# Side-chain choices in a nanobody against bacterial ThiS

The starting design was a nanobody (VHH) that sat across strand and loop residues of ThiS, a bacterial thiamine biosynthesis protein, mainly using CDR2 and CDR3. All structures and binding outcomes here were computed, and none was measured.

Target sequence: MPTATIKLYSVLAQHLPPGAEKNTAPLQIDAATTVGGLIGSLNLPPQHCHLVLLNGVFVPPDARGSTPVRDGDALAIWPPVAGG

Starting nanobody: QVQLVESGGGMVQPGGSLRLSCAASGFTLRNYIMSWVRRAPGKGPEWVSTIFPGSDYASYADSVKGRFTISRDNAKNTLYLQMNSLKPEDTALYYCARIEPTEEGLILSHWGQGTQVTVSS

Predicted complex (target, then binder):
């Protein structure tokens, strides 16, 4: 089963699926899964997805809908430093 | 050693423009997440803008969107904030900051002493 690792920090951690430890949970994916698709399916507020790293590489907002997530990938998301 | 030195602040009338500069030393600015943060009198820090490594992508607080532009000059190792259509509520001490992603969130790892912007009629 293809799986990715999702890491959600600060206020975003409340959106982690069942089975999460600390800021991290496994997530089942398929061949059509994108970064933007995961953000949507996890109900993450887009304004809180400030820093998005796929395997340590920044994914800008306009690329998220077209950036695939593959088996073994790690997706980490942080909200902004201060409210804004 | 890491240092950030802000400059370019001053007094300006509402509707005016200023360009802030942040000279970075001790690190290569383009490799780091860099932000402008401001602190108005009697208030806590407010995030203004962020520029991300590996691209020219920038993000802005709603209060400054369309009026402010963050940029960098990699040859000069300098970060900029172009501020247009300034309002009295933009009056603040402006800091340039290097951002570190941690398990506690995004934190300011280094910042300068700030440059004062005062917008008054």
């Amino acid at each position: 089963m293809p799986t990715a690792t999702i890491k959600l920090y600060s206020v975003l951690a409340q959106h982690l699926p069942p089975g999460a430890e600390k800021n991290t949970a496994p997530l089942q994916i398929d061949a059509a899964t994108t970064v933007g698709g995961l953000i949507g399916s996890l109900n993450l507020p887009p304004q809180h997805c400030h820093l998005v790293l796929l395997n340590g590489v920044f994914v800008p907002p306009d690329a998220r809908g077209s950036t695939p997530v593959r088996d073994g990938d790690a997706l980490a998301i942080w909200p902004p430093v201060a409210g804004g | 050693q890491v240092q950030l030195v802000e400059s370019g602040g001053g007094m300006v009338q509402p509707g005016g423009s200023l360009r802030l500069s942040c000279a970075a030393s001790g690190f290569t600015l383009r490799n780091y997440i860099m932000s402008w943060v401001r602190r108005a009198p009697g208030k806590g820090p407010e995030w203004v803008s962020t520029i991300f490594p590996g691209s020219d992508y920038a993000s802005y607080a709603d209060s400054v969107k369309g009026r402010f532009t963050i940029s960098r000059d990699n040859a000069k190792n300098t970060l900029y904030l172009q501020m247009n259509s300034l309002k009295p509520e933009d009056t603040a001490l402006y800091y340039c900051a290097r951002i570190e992603p941690t398990e506690e969130g995004l934190i300011l790892s280094h910042w300068g002493q700030g440059t004062q912007v005062t917008v008054s009629s």

Residues are numbered sequentially along each chain, not by an antibody scheme. In CDR2, Thr50 hydrogen-bonded to target His50, Phe52 lay against target His50, Leu51 and Phe58, and Tyr57 covered target Phe58, Pro60 and Pro61. Framework Trp47 also met target His50, while Ile33 in CDR1 touched target Leu51.

In CDR3, Pro101 and Leu106 rested on target Leu51 and Trp78, and the Thr102 backbone hydrogen-bonded to that tryptophan. Binder Glu103 lay against target Tyr9, and binder Ile99, Leu106 and Leu108 gathered around target Val81.

## Around target Leu51 and Phe58

The first step was p.Ile33Val, and predicted affinity rose. Both side chains are β-branched and hydrophobic, and both touched target Leu51. Valine, one carbon smaller, may have fitted more comfortably, although the contacts did not show why. This variant became the working design, the reference for the following steps.

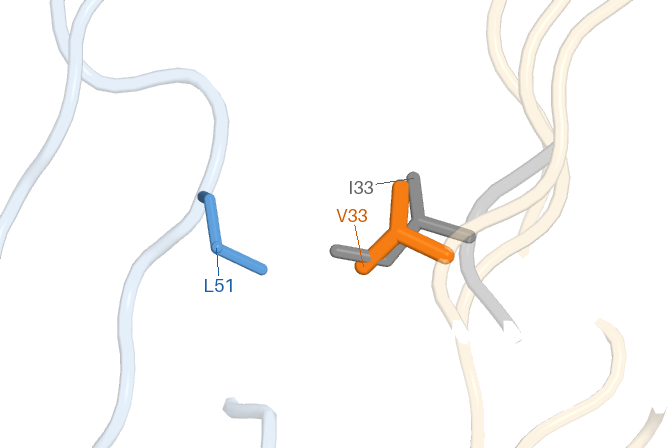
The p.Ile33Val site beside target Leu51, with the old side chain in gray, the new one in orange and the target in blue. These views use one predicted model apiece and draw its polar contacts as dashes; a bond that most other predictions lack is treated as absent in the text.

With p.Phe52Asn, computed binding went down sharply. The phenyl ring had spanned target His50, Leu51 and Phe58, whereas the asparagine variant could not be placed reliably on ThiS. A small polar amide was probably a poor substitute for a broad ring on this largely nonpolar patch. Phe52 stayed.

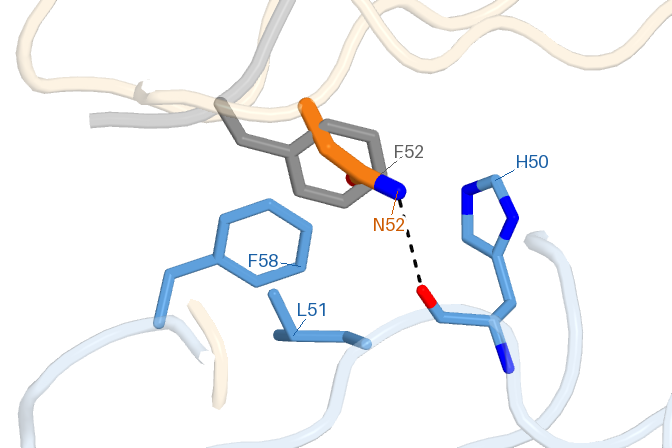
The p.Phe52Asn replacement with target His50, Leu51 and Phe58.

The CDR2 variant p.Ser55Phe was predicted to bind more weakly and was set aside. Serine had only grazed target Phe58, while phenylalanine lay against both Phe58 and Pro60. The extra contact did not pay, perhaps because accommodating a bulky ring strained the loop.

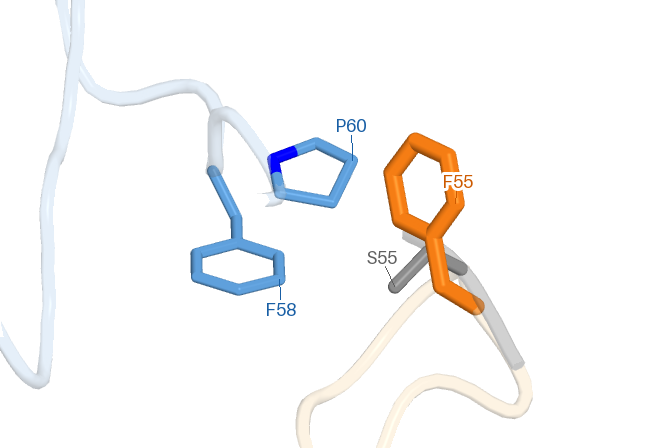
A view of p.Ser55Phe with target Phe58 and Pro60.

## CDR3 and the edge of CDR2

A large predicted loss followed p.Pro101Phe, so proline was retained. It had nestled against target Leu51 and Trp78, and no dependable binding pose emerged with phenylalanine. Proline offers a compact nonpolar surface and restricts the backbone, so the larger residue may have both crowded the site and loosened CDR3.

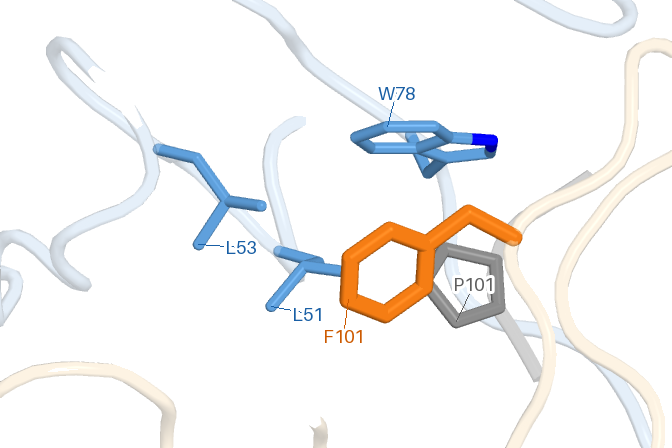
The p.Pro101Phe site with target Leu51, Leu53 and Trp78.

The replacement p.Leu108Met left predicted affinity about the same and was not kept. In the working design, this CDR3 leucine only brushed target Val81, and methionine found no lasting contact. There was apparently little to lose.

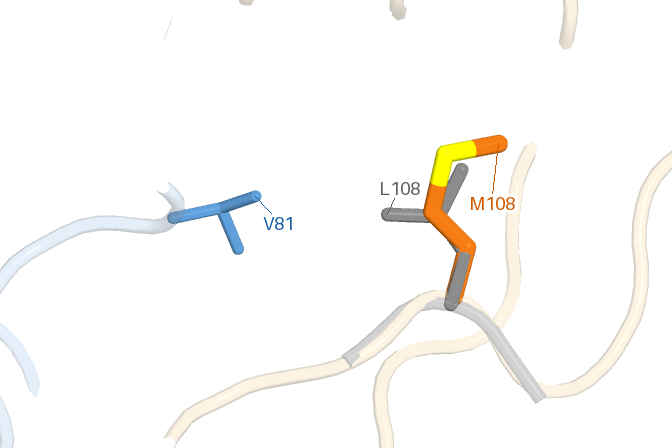
A close-up of p.Leu108Met with target Val81.

Back in CDR2, predicted affinity was lower with p.Ser55Met, and serine remained. Its light touch on target Phe58 gave way to a methionine that did not engage ThiS consistently. Elsewhere, binder Leu108 settled onto target Val81 while binder Val33 lost target Leu51, suggesting that the longer side chain shifted how the nanobody sat.

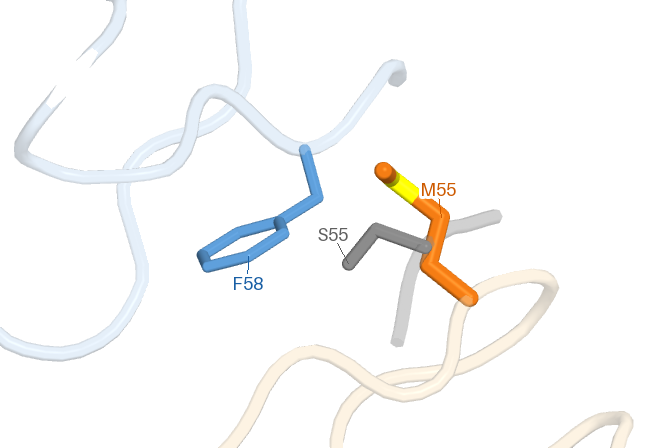
The p.Ser55Met replacement with target Phe58.

For p.Gly105Val in CDR3, predicted affinity fell steeply. Glycine had skimmed target Ser10 and Trp78, and the valine variant gave no trustworthy arrangement of the complex. Glycine needs little room and allows backbone angles that valine resists, either of which could explain why it mattered despite so little contact. It was kept.

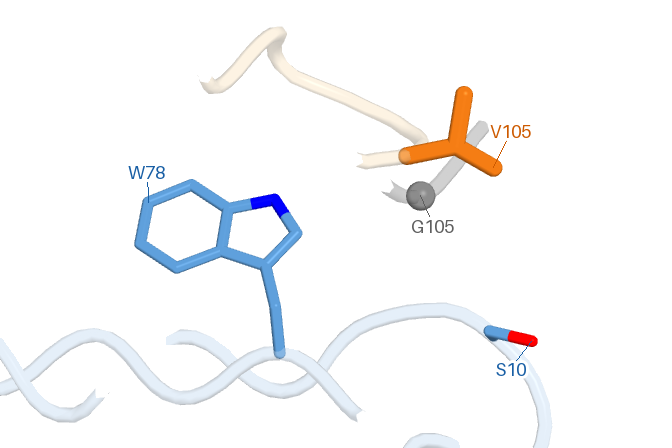
The p.Gly105Val site with target Ser10 and Trp78.

## The periphery and target Val81

The next step combined p.Arg30Tyr/p.Glu100Asp and gave a predicted gain, so both joined Val33 in the working design. Neither the CDR1 position nor the CDR3 position held a persistent target contact before or after, leaving the result unexplained by contacts. One replacement removed a positive charge and the other shortened an acidic side chain. An indirect effect on loop shape or electrostatics was possible, but neither could be credited alone.

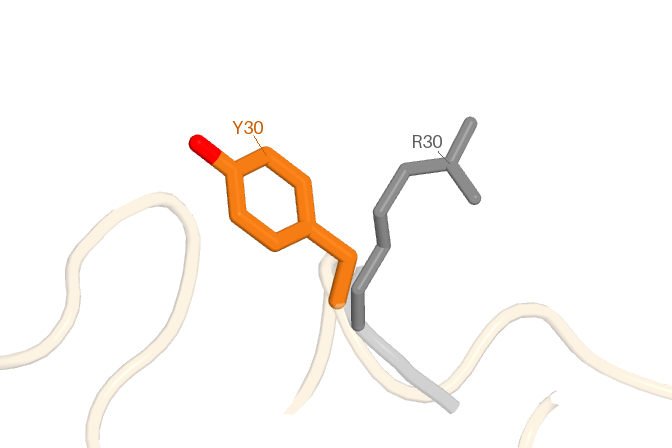
A close-up of p.Arg30Tyr, with no target residue near enough to be drawn.

Computed binding was essentially unchanged by p.Ser55Thr, which was not adopted. Threonine made fuller contact with target Phe58 than serine had, while keeping a hydroxyl on a short side chain. Alongside the phenylalanine and methionine results, this suggested room for an extra methyl group but a penalty for real bulk.

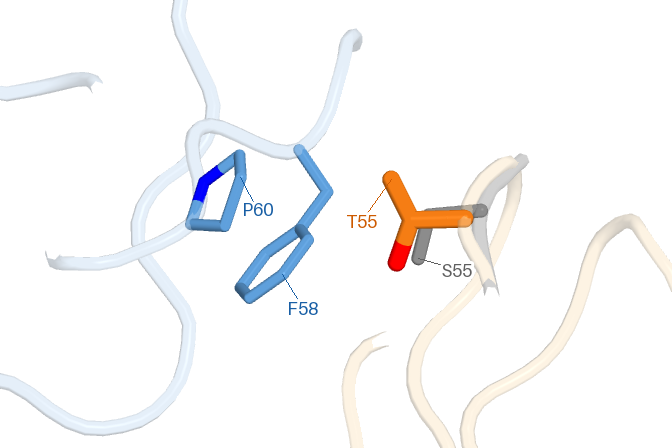
The p.Ser55Thr replacement with target Phe58 and Pro60.

With p.Leu108Tyr, the nanobody was predicted to bind more tightly, and tyrosine entered the working design. Leucine by then sat against target Val81, and tyrosine kept the same partner. Its broad, rigid ring may have covered the valine better than either leucine or flexible methionine could, though no new partner appeared to account for the difference.

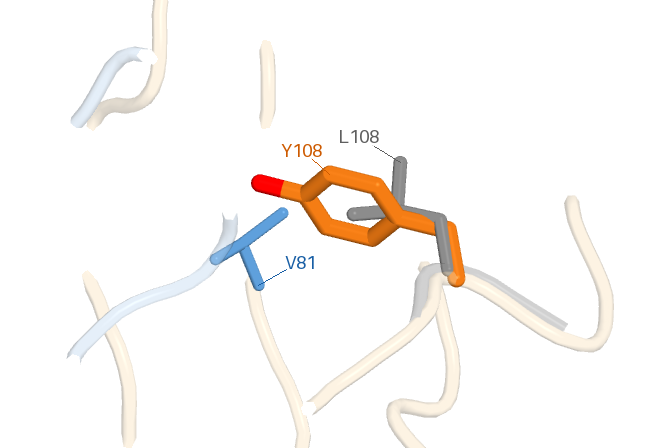
A view of p.Leu108Tyr beside target Val81.

## Across the CDR2 and CDR3 faces

The pair p.Tyr57Leu/p.Ile99Tyr sent computed binding far down and was dropped. Binder Tyr57 had covered target Phe58, Pro60 and Pro61, and binder Ile99 had met target Val81. Afterwards, the pose was too uncertain to interpret. Losing a ring in CDR2, forcing one into CDR3, or both could have been responsible.

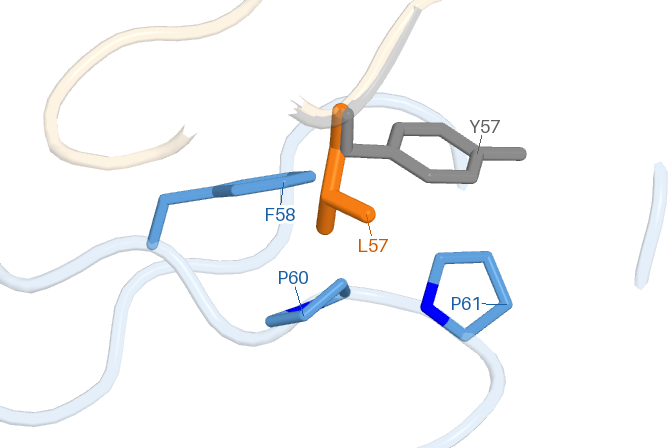
The p.Tyr57Leu site, with the variant laid onto the earlier design's pose, beside target Phe58, Pro60 and Pro61.

Predicted affinity was much lower for p.Phe52Ile/p.Glu103His, and neither replacement was kept. Isoleucine still reached target His50, Leu51 and Phe58, but histidine only grazed target Tyr9 and Asn23, where glutamate had rested on Tyr9. Binder Thr50 gained packing against target His50, while binder Tyr57 lost target Pro60. Isoleucine may have matched the patch less well than a flat ring, although its share could not be separated from that of histidine.

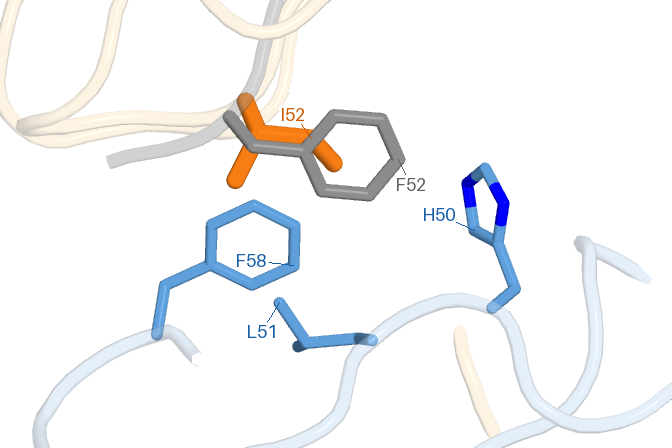
The p.Phe52Ile replacement with target His50, Leu51 and Phe58.

After p.Gly54Asn/p.Ile99Val, predicted affinity held roughly level, and the working design stood. Binder position 54 in CDR2 had no stable target contact with either residue. The shorter valine kept only a marginal touch on target Val81, and binder Pro53 lost the contact it had by then with target Leu51. These changes seemed tolerable, unless the two replacements offset each other.

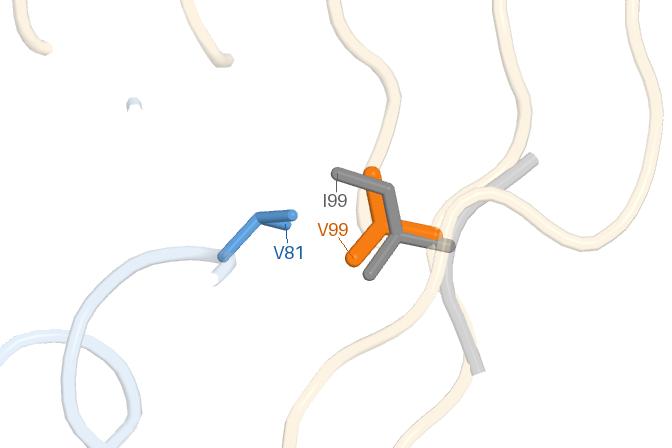
A close-up of p.Ile99Val with target Val81.

Combining p.Thr102Met/p.Gly105Val produced a heavy predicted loss, and the variant was discarded. Methionine preserved the hydrogen bond to target Trp78, as a backbone interaction can. Valine skimmed Trp78 but lacked glycine's light contact with target Ser10, and binder Pro53 came away from target Leu51. Since p.Gly105Val had been very costly alone, it was the likelier cause, and the effect of methionine remained unknown.

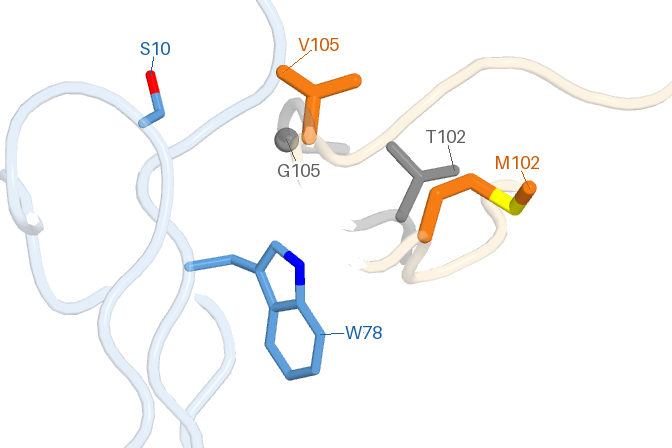
The p.Thr102Met/p.Gly105Val pair with target Ser10 and Trp78.

The variant p.Tyr57Ile/p.Glu103Asn was predicted to bind far more weakly and went no further. Isoleucine held target Phe58 and Pro60 but no longer reached Pro61, in a helix of the target. Asparagine lay on target Tyr9 as glutamate had. Aromatic rings pair well with proline, which made the missing tyrosine a plausible cause, but removing the charge at binder position 103 may also have mattered.

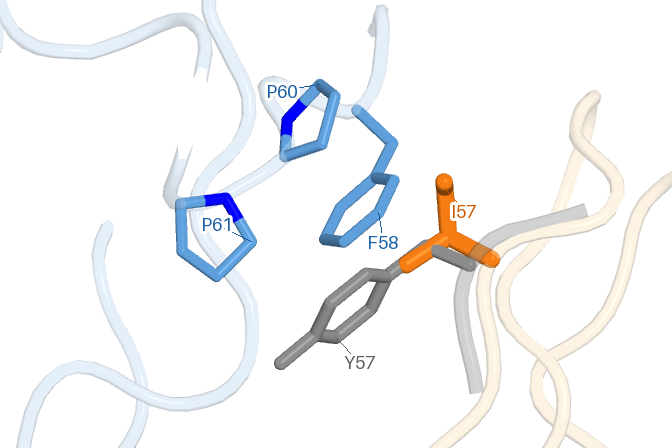
The p.Tyr57Ile site with target Phe58, Pro60 and Pro61.

With p.Phe52Tyr/p.Ser55Arg, predicted affinity fell a long way, and the pair was rejected. Tyrosine kept target Leu51 and Phe58 but traded packing on His50 for a hydrogen bond to it. Where serine had merely brushed target Phe58, arginine hydrogen-bonded to that residue's backbone and lay along target Val57 and Pro60. Binder Pro53 lost target Leu51.

Polar groups must shed water to enter an interface, so new hydrogen bonds need not bring a net benefit. The result also fitted the earlier penalty for bulk at binder position 55, though neither replacement was tested alone.

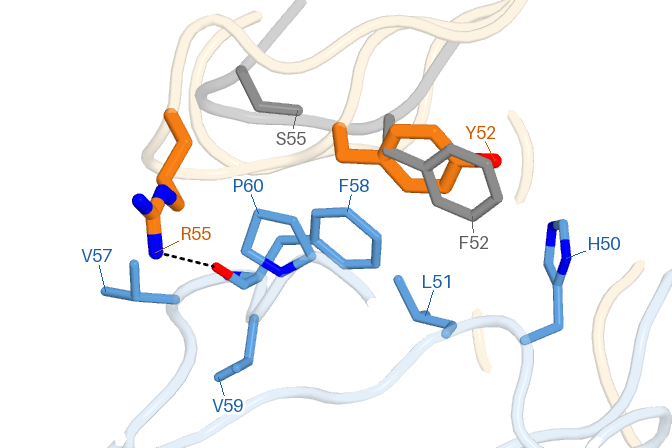
The p.Phe52Tyr/p.Ser55Arg pair with target His50, Leu51, Val57, Phe58, Val59 and Pro60.

## CDR1 behind the contact surface

The replacement p.Leu29Ile made no appreciable difference to computed binding and was not carried forward. Neither residue maintained contact with ThiS, and exchanging similarly sized hydrophobic side chains presumably left CDR1 much as it was.

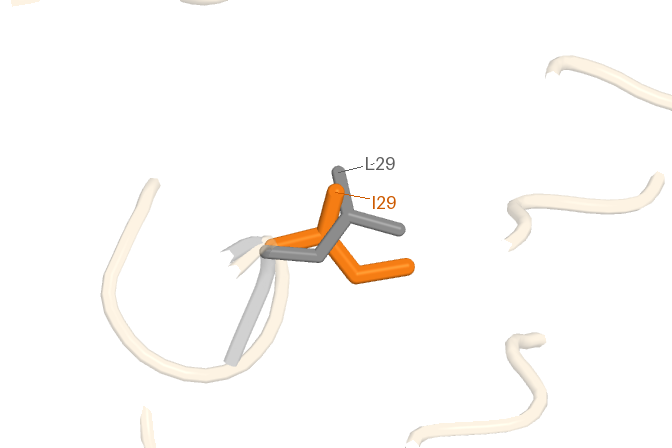
A close-up of p.Leu29Ile, with no target residue close enough to be shown.

## The whole interface

The best design overall carried p.Arg30Tyr/p.Ile33Val/p.Glu100Asp/p.Leu108Tyr. Its predicted affinity was much higher than that of the starting nanobody, and its interface was modelled with confidence.

Final sequence: QVQLVESGGGMVQPGGSLRLSCAASGFTLYNYVMSWVRRAPGKGPEWVSTIFPGSDYASYADSVKGRFTISRDNAKNTLYLQMNSLKPEDTALYYCARIDPTEEGLIYSHWGQGTQVTVSS

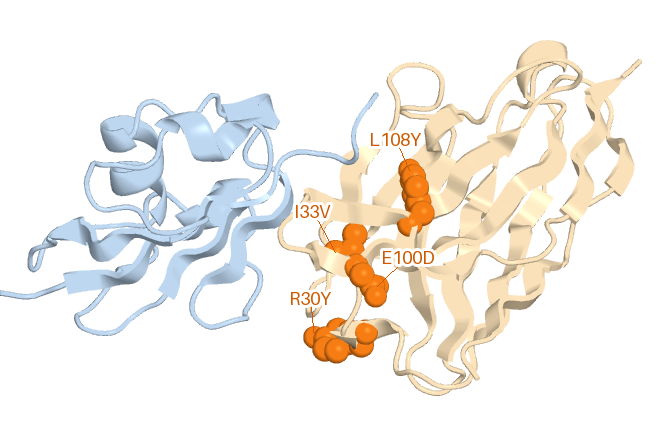
The final complex, with ThiS in pale blue, the nanobody in pale orange and the side chains that differ from the start as orange spheres.

The predictions favored a closely fitted, largely nonpolar binding face. In CDR2, that meant aromatic Phe52 over target His50, Leu51 and Phe58, and Tyr57 over target Phe58, Pro60 and Pro61, although the case for Tyr57 rested on paired replacements. Compact binder residues Val33 and Pro53 helped cover target Leu51.

In CDR3, the favored arrangement put Pro101 and the Thr102 backbone against target Trp78, Glu103 against target Tyr9, and Leu106 across target Leu51, Trp78 and Val81, with glycine at position 105. Target Val81 was well served by an aliphatic residue at binder position 99 and a tyrosine at 108. Binder Tyr30 and Asp100 were favored as a pair, without any steady contact.

The predictions argued against a small polar residue at binder position 52, large side chains at 55, a bulky ring at 101 and valine at 105. Every variant that removed the aromatic ring at 52 or 57 also showed a large predicted loss. Overall, they favored preserving those rings and the residues likely to shape CDR3 over reaching for extra contacts.